# Nanobody design against the HTH-type transcriptional regulator tfdS

The target is the HTH-type transcriptional regulator tfdS from Lachnospiraceae.

Target sequence: MTLQQLKYVVTVAETGTITNAAKKLYISQPSLTNAIHELEKEMNIVIFQRTNKGIVLSREGEDFLEYARQVLEQAAILEDKYKGQDGGRTQFFLLFRGDFFTFGEKEKYPCERQGNAV

Starting nanobody, numbered sequentially along the chain: EVQLLESGGGLVQAGDSLRLSCAASGRTLSNYNVGWFRQAPGKEREFVAAITGFLGITYYADSVKGRFTISRDNAKNTVYLQMNSLKPEDTAIYYCAAAKVGRGGDPSPPEYYAYWGQGTQVTVSS

All structures and binding outcomes described here are computed predictions, not measurements.

## 1. Tyrosine 59 to phenylalanine

Changing tyrosine 59 to phenylalanine in the binder's CDR2 improves predicted binding. Tyr59 rests against target Lys24, whereas Phe59 also packs against target Thr15 and Asn20, and binder Ile57 gains contact with Thr15. Removing the hydroxyl may let the ring settle more closely onto this surface. The variant becomes the baseline for the next step.

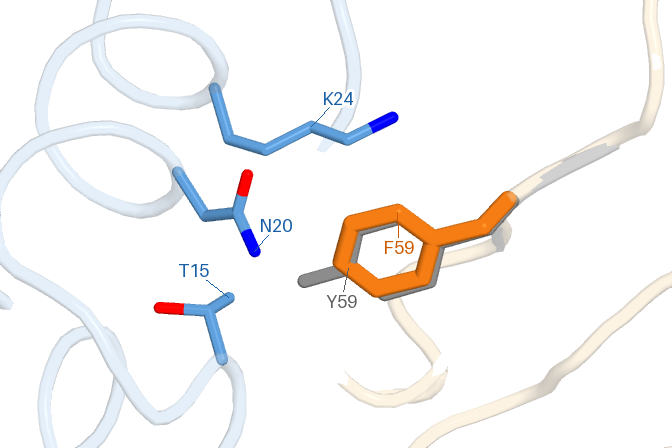
Tyrosine 59 to phenylalanine beside target Thr15, Asn20 and Lys24, with the old side chain in gray (overlaid on the new pose), the new one in orange and target residues in blue. Each close-up shows one of several predicted models, with close polar atoms joined by dashes; only those that persist from model to model count as bonds in the text.

## 2. Phenylalanine 59 to leucine

The phenylalanine 59 to leucine variant is a weaker predicted binder than the baseline. Leu59 does not maintain the packing against target Thr15, Asn20 and Lys24, the binder shifts, and its Thr58 loses a backbone hydrogen bond to Lys24. Hydrophobicity alone seems insufficient without the ring's reach and flat face. Phe59 stays.

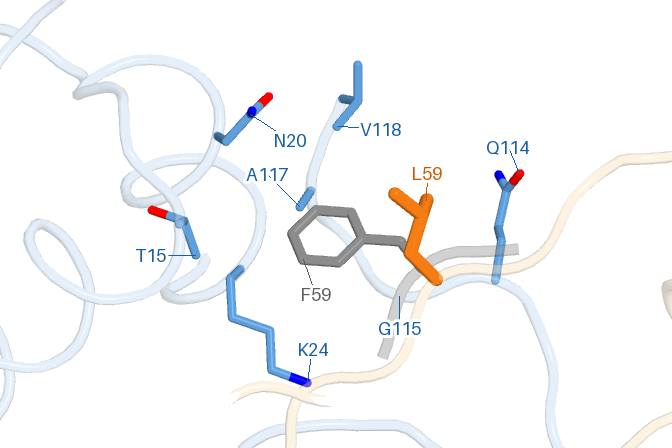
Phenylalanine 59 to leucine, with target residues including Thr15, Asn20 and Lys24.

## 3. Tyrosine 112 to aspartate

Changing tyrosine 112 to aspartate in CDR3 probably makes no difference to modelled binding. Tyr112 only grazes target Glu14, and Asp112 finds no lasting partner, suggesting a peripheral position. Binder Gly105 loses its backbone hydrogen bond with target Gly16 at no evident cost. The change is not kept.

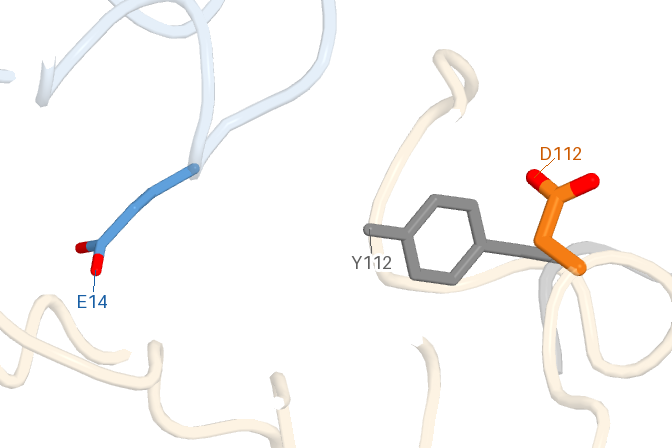
Tyrosine 112 to aspartate, with target Glu14.

## 4. Threonine 52 to arginine and glycine 56 to tyrosine

Changing threonine 52 to arginine and glycine 56 to tyrosine, both in CDR2, greatly weakens predicted binding. In the baseline, Thr52 packs against target Glu14 and hydrogen-bonds to it, while Gly56 brushes the same residue. The variant cannot be placed reliably on the target. Added bulk may outweigh any attraction between arginine and glutamate, although neither change is isolated. Both are discarded.

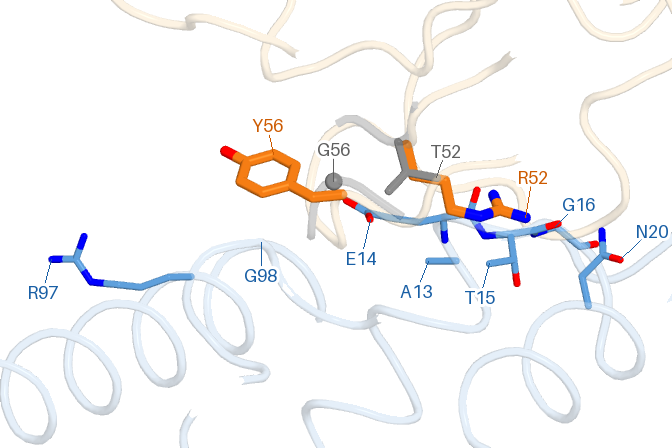
Threonine 52 to arginine and glycine 56 to tyrosine, overlaid on the earlier pose near target Glu14, Thr15 and Arg97.

## 5. Serine 30 to asparagine

The serine 30 to asparagine variant is essentially no different from the baseline in predicted binding. Either CDR1 side chain makes only glancing contact with target Arg69, so exchanging these small polar groups appears to matter little. Ser30 remains.

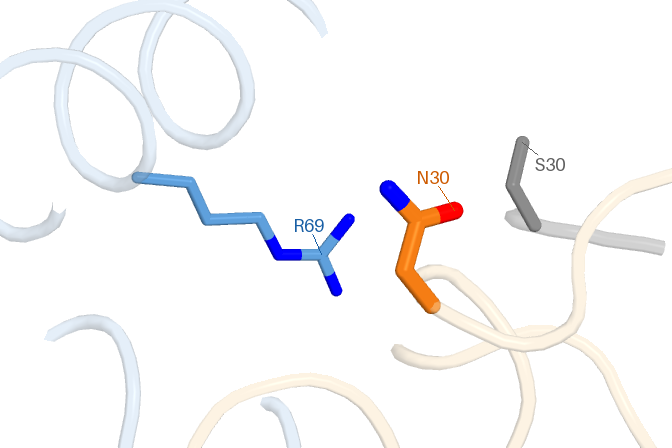
Serine 30 to asparagine, with target Arg69.

## 6. Leucine 55 to lysine

Changing leucine 55 to lysine in CDR2 is expected to impair binding severely. Leu55 nestles against target Val10, Thr11, Glu14 and Phe100, and its backbone hydrogen-bonds to Glu14. With lysine, no dependable arrangement of the complex emerges. A likely reason is the cost of burying a charge in a partly nonpolar patch, even beside a glutamate. Leu55 is retained.

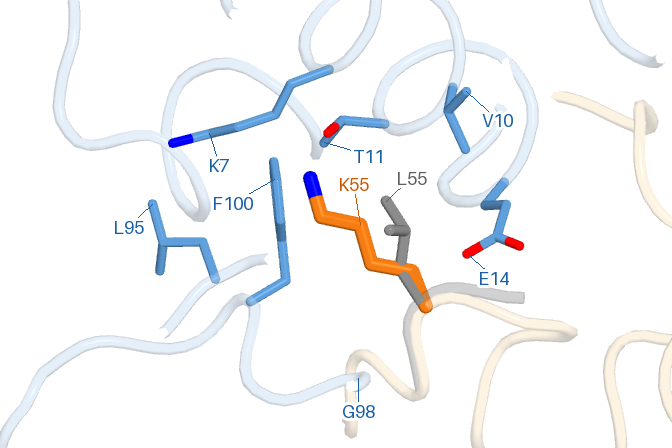
Leucine 55 to lysine, overlaid on the earlier pose near target Val10, Thr11, Glu14 and Phe100.

## 7. Phenylalanine 59 to tyrosine and proline 107 to lysine

Changing phenylalanine 59 to tyrosine and proline 107 to lysine sharply weakens predicted binding. In CDR3, Pro107 skims target Thr15 and Asn20, whereas Lys107 hydrogen-bonds to the target backbone at Glu14 and Thr15. The binder moves, bringing its Val101 against target Leu65, but Tyr59 keeps only a faint contact with Thr15. Binder Asn33 and Thr58 lose their hydrogen bonds, and Ile57 leaves Thr15. Undoing step 1 plausibly explains some of the decline, though the lysine's share is unknown. Neither change is kept.

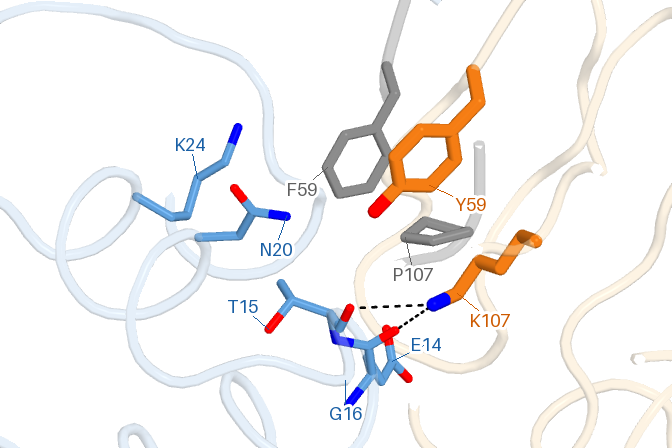
Phenylalanine 59 to tyrosine and proline 107 to lysine, with target Glu14, Thr15, Gly16, Asn20 and Lys24.

## 8. Glycine 56 to arginine and tyrosine 112 to asparagine

The variant combining glycine 56 to arginine with tyrosine 112 to asparagine is a stronger predicted binder than the baseline. Both original residues lightly touch target Glu14. Arg56 also reaches target Phe100 and Thr102, while Asn112 instead grazes target Lys53. Such marginal contacts neither explain the gain nor show which change produces it. Both enter the baseline.

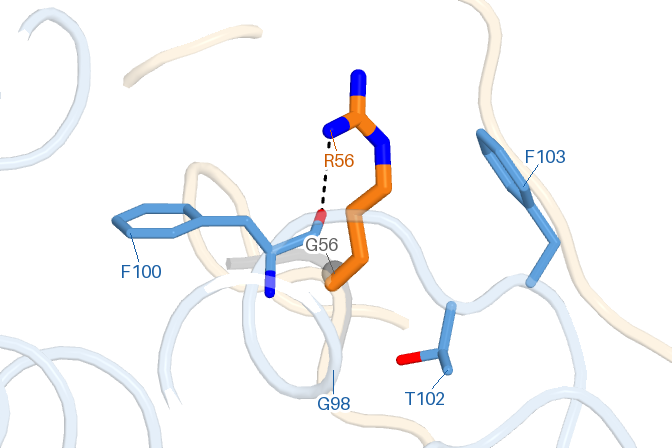
Glycine 56 to arginine, with target Gly98, Phe100, Thr102 and Phe103.

## 9. Arginine 56 to glutamate and proline 107 to lysine

Changing arginine 56 to glutamate and proline 107 to lysine probably leaves modelled binding unchanged. Glu56 replaces the arginine's light contacts with packing and a salt bridge to target Arg97. Lys107, unlike the loosely engaged proline, lies against target Thr15 and hydrogen-bonds to the Glu14 backbone. As the pose shifts, binder Phe54 gains target Phe93 and binder Ile57 loses Thr15. Gains and losses may cancel, so a new salt bridge need not mean a better design. The baseline stands.

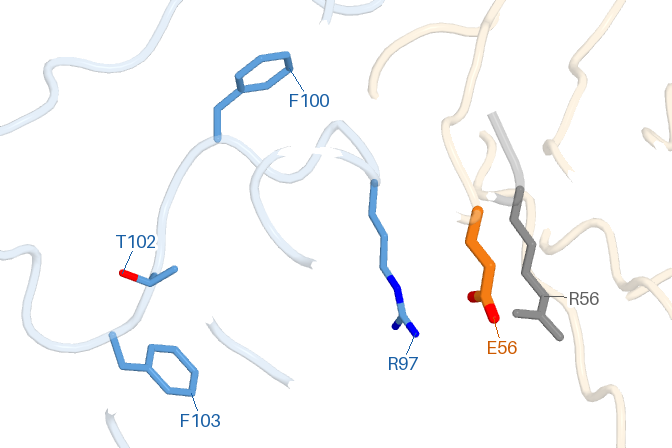
Arginine 56 to glutamate, with target Arg97, Phe100, Thr102 and Phe103.

## 10. Threonine 52 to tryptophan

Changing threonine 52 to tryptophan greatly weakens computed binding. Threonine offers target Glu14 a hydrogen bond and close packing, whereas tryptophan leaves the binder's placement uncertain. This isolated change suggests that the site needs a compact polar residue, consistent with step 4. Thr52 stays.

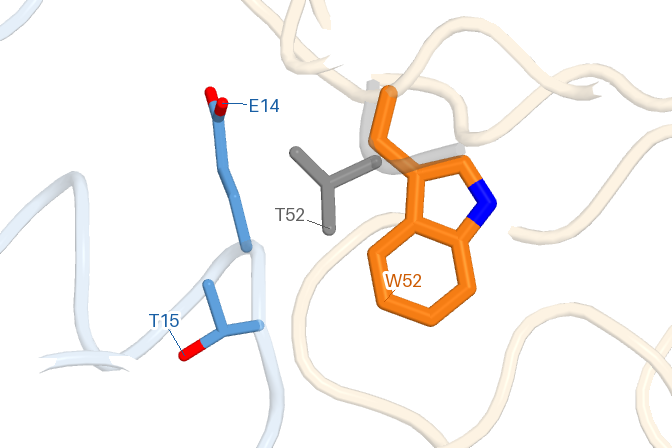
Threonine 52 to tryptophan, with target Glu14 and Thr15.

## 11. Glycine 53 to tryptophan

The glycine 53 to tryptophan variant is predicted to bind more strongly than the baseline. In CDR2, the Gly53 backbone hydrogen-bonds to target Glu14, whereas Trp53 only brushes target Glu14 and Arg69. These contacts do not account for the improvement, although there is apparently room here for a ring that the neighbouring position cannot accept. Trp53 joins the baseline.

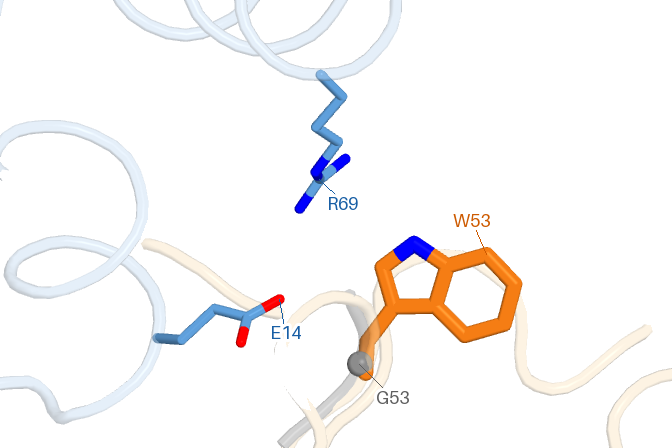
Glycine 53 to tryptophan, with target Glu14 and Arg69.

## 12. Alanine 99 to isoleucine

Changing alanine 99 to isoleucine in CDR3 probably makes no difference to predicted binding. Neither residue engages the target consistently. Binder Gly105 loses its backbone hydrogen bonds with target Gly16 and Lys53, suggesting, as in step 3, that this pairing is dispensable. Ala99 is retained.

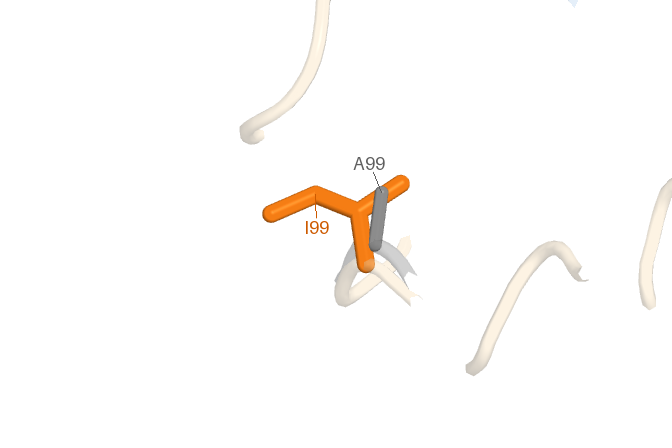
Alanine 99 to isoleucine, with the old binder overlaid on the new pose and no target residue near enough to draw.

## 13. Valine 101 to arginine and glycine 102 to leucine

Changing valine 101 to arginine and glycine 102 to leucine in CDR3 severely weakens predicted binding. Val101 sits against target Ala13 and Glu14, and Gly102 pairs backbone to backbone with target Ala13 and Leu57. The variant has no well-defined binding mode. Larger side chains may prevent the main chains from approaching, but either change could be responsible. Both are dropped.

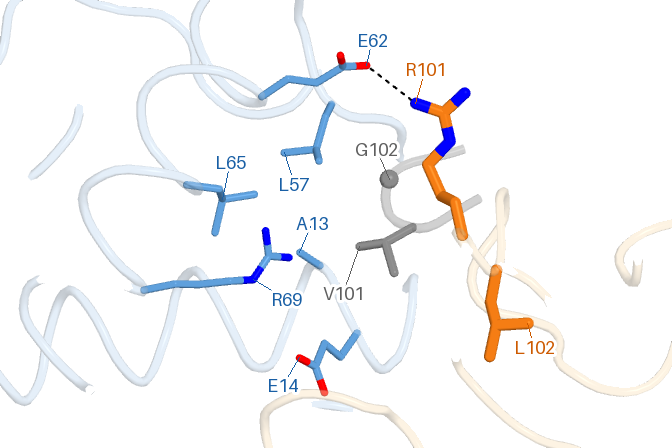
Valine 101 to arginine and glycine 102 to leucine, with target residues including Ala13, Glu14 and Leu57.

## 14. Threonine 52 to glutamate and glycine 104 to serine

The variant combining threonine 52 to glutamate with glycine 104 to serine is a far weaker predicted binder than the baseline. Thr52 hydrogen-bonds to target Glu14, while Gly104 in CDR3 skirts target Gly16, Lys53, Ile55 and Val56. The new complex is too uncertain for contacts to be assigned. Repulsion between binder Glu52 and target Glu14 is plausible, although the serine may contribute. The baseline is unchanged.

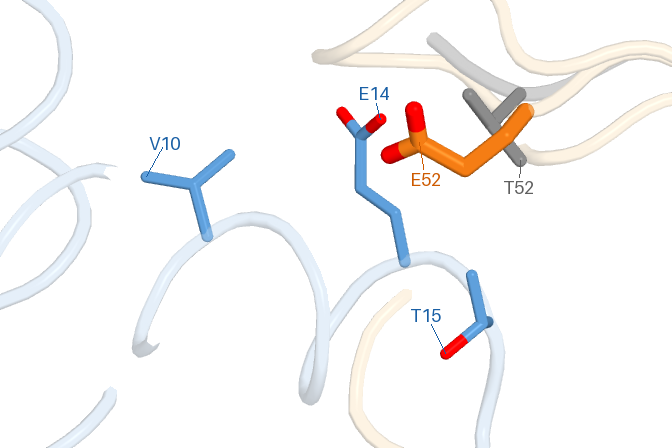
Threonine 52 to glutamate, overlaid on the earlier pose near target Val10, Glu14 and Thr15.

## 15. Arginine 103 to leucine and aspartate 106 to glutamate

Changing arginine 103 to leucine and aspartate 106 to glutamate in CDR3 is expected to impair binding greatly. The salt bridge from Arg103 to target Glu62 gives way to leucine packing against target Ala13, Ile55 and Val56. Glu106 does not preserve the aspartate's hydrogen bond to target Asn20. The displaced binder gains contacts, including a salt bridge from its Lys100 to target Glu66, but its Asn33 and Thr58 lose hydrogen bonds and its Leu55 leaves target Val10. The original polar contacts may help orient the binder, though their separate roles are unresolved. Neither change is kept.

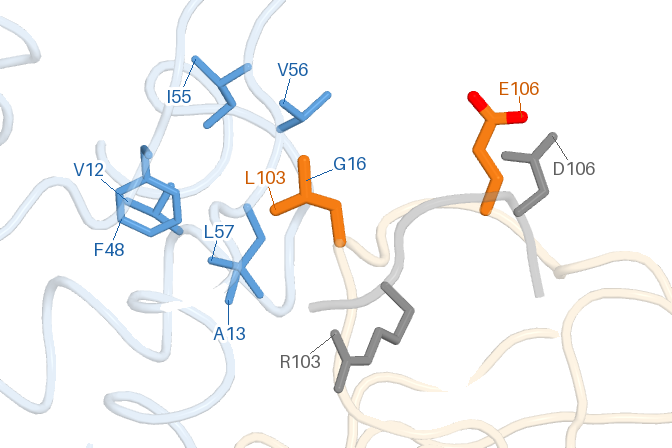
Arginine 103 to leucine and aspartate 106 to glutamate near target Ala13, Ile55 and Val56, with the old binder overlaid on the new pose.

## 16. Tryptophan 53 to arginine

Changing tryptophan 53 to arginine sharply weakens modelled binding. Where the neutral ring grazes target Glu14 and Arg69, Arg53 puts a positive charge close to Arg69. Repulsion may drive the accompanying shift, which breaks hydrogen bonds from binder Asn31 to Arg69 and from binder Asn33 to the Glu14 backbone. Binder Val101 also loses its packing against Glu14. Trp53 stays.

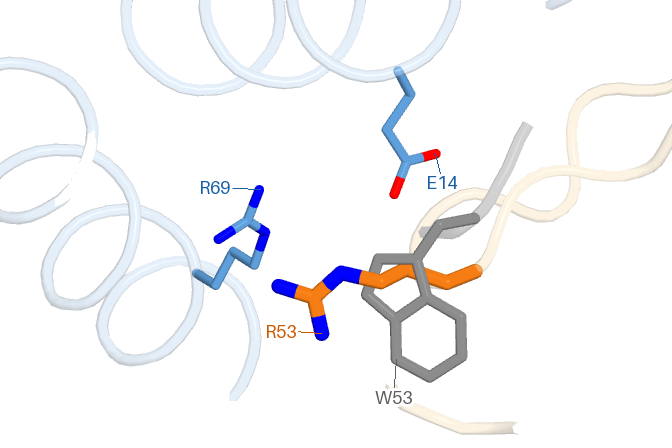
Tryptophan 53 to arginine, with target Glu14 and Arg69.

## 17. Threonine 58 to glutamate and glycine 102 to tryptophan

The variant combining threonine 58 to glutamate with glycine 102 to tryptophan is predicted to bind far more weakly than the baseline. In CDR2, Glu58 loses the backbone hydrogen bond to target Lys24. In CDR3, Trp102 gives up pairing with target Ala13 and Leu57 and merely brushes Glu14. The binder repositions, its Trp53 packing against target Arg69 and its Lys100 bridging to target Glu66, but its Asn31 and Asn33 lose hydrogen bonds and its Phe54 leaves Arg69. Bulk at position 102 is again a possible cause, though never tested alone. Both changes are discarded.

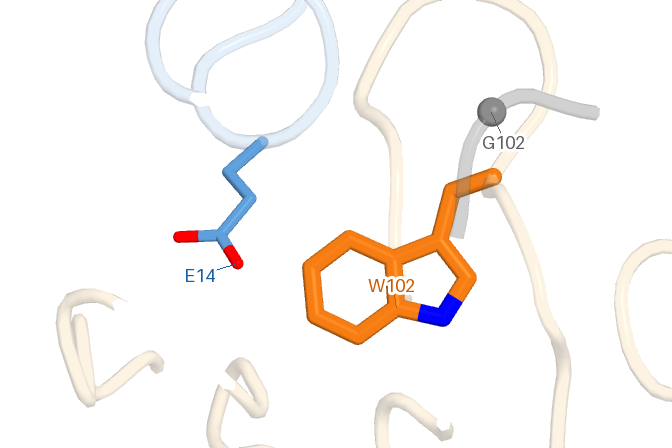
Glycine 102 to tryptophan near target Glu14, with the old binder overlaid on the new pose.

## 18. Leucine 55 to histidine and glycine 105 to tyrosine

Changing leucine 55 to histidine and glycine 105 to tyrosine is expected to impair binding severely. Leu55 covers target Val10, Thr11 and Glu14, and Gly105 pairs with the target backbone at Gly16 and Lys53. The variant yields no trustworthy placement. Histidine may suit the leucine's patch poorly, as lysine seems to, while tyrosine may crowd CDR3. Neither change is carried forward.

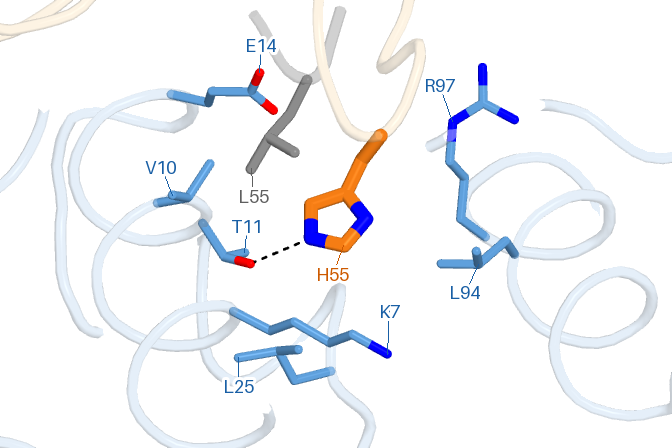
Leucine 55 to histidine, with target residues including Val10, Thr11 and Glu14.

## The final design and what the target favors

The best design carries tyrosine 59 to phenylalanine, glycine 56 to arginine, tyrosine 112 to asparagine and glycine 53 to tryptophan. Its predicted binding is far better than that of the starting nanobody, and its interface is modelled with confidence.

Final sequence: EVQLLESGGGLVQAGDSLRLSCAASGRTLSNYNVGWFRQAPGKEREFVAAITWFLRITFYADSVKGRFTISRDNAKNTVYLQMNSLKPEDTAIYYCAAAKVGRGGDPSPPENYAYWGQGTQVTVSS

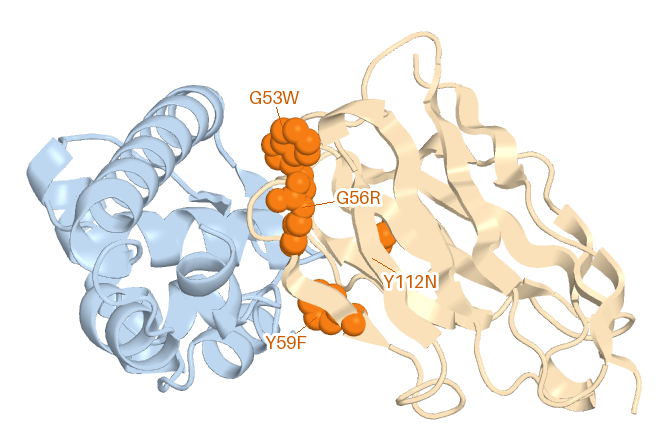
The final complex, with the target in pale blue, the binder in pale orange and side chains that differ from the start as orange spheres.

The predictions favor a binder organized around target Glu14, which receives hydrogen bonds from binder Asn33, Thr52 and the backbones of Phe54 and Leu55. In CDR2, they favor a small hydrogen-bonding side chain at 52, nonpolar packing against target Val10 from 54 and 55, and phenylalanine over tyrosine or leucine at 59, facing target Thr15, Asn20 and Lys24. Binder Trp53 and the pair Arg56 and Asn112 also help, for reasons their contacts leave open.

In CDR3, the favored arrangement keeps compact Val101 and Gly102 against target Ala13, positive Arg103 opposite target Glu62, and Asp106 bonded to target Asn20, although this evidence comes from paired changes. Binder positions 30 and 99 appear tolerant of the changes tried. The predictions argue against bulk or charge at binder position 52, polar replacements at 55, a positive charge at 53 beside target Arg69, and new contacts gained by displacing the established hydrogen bonds.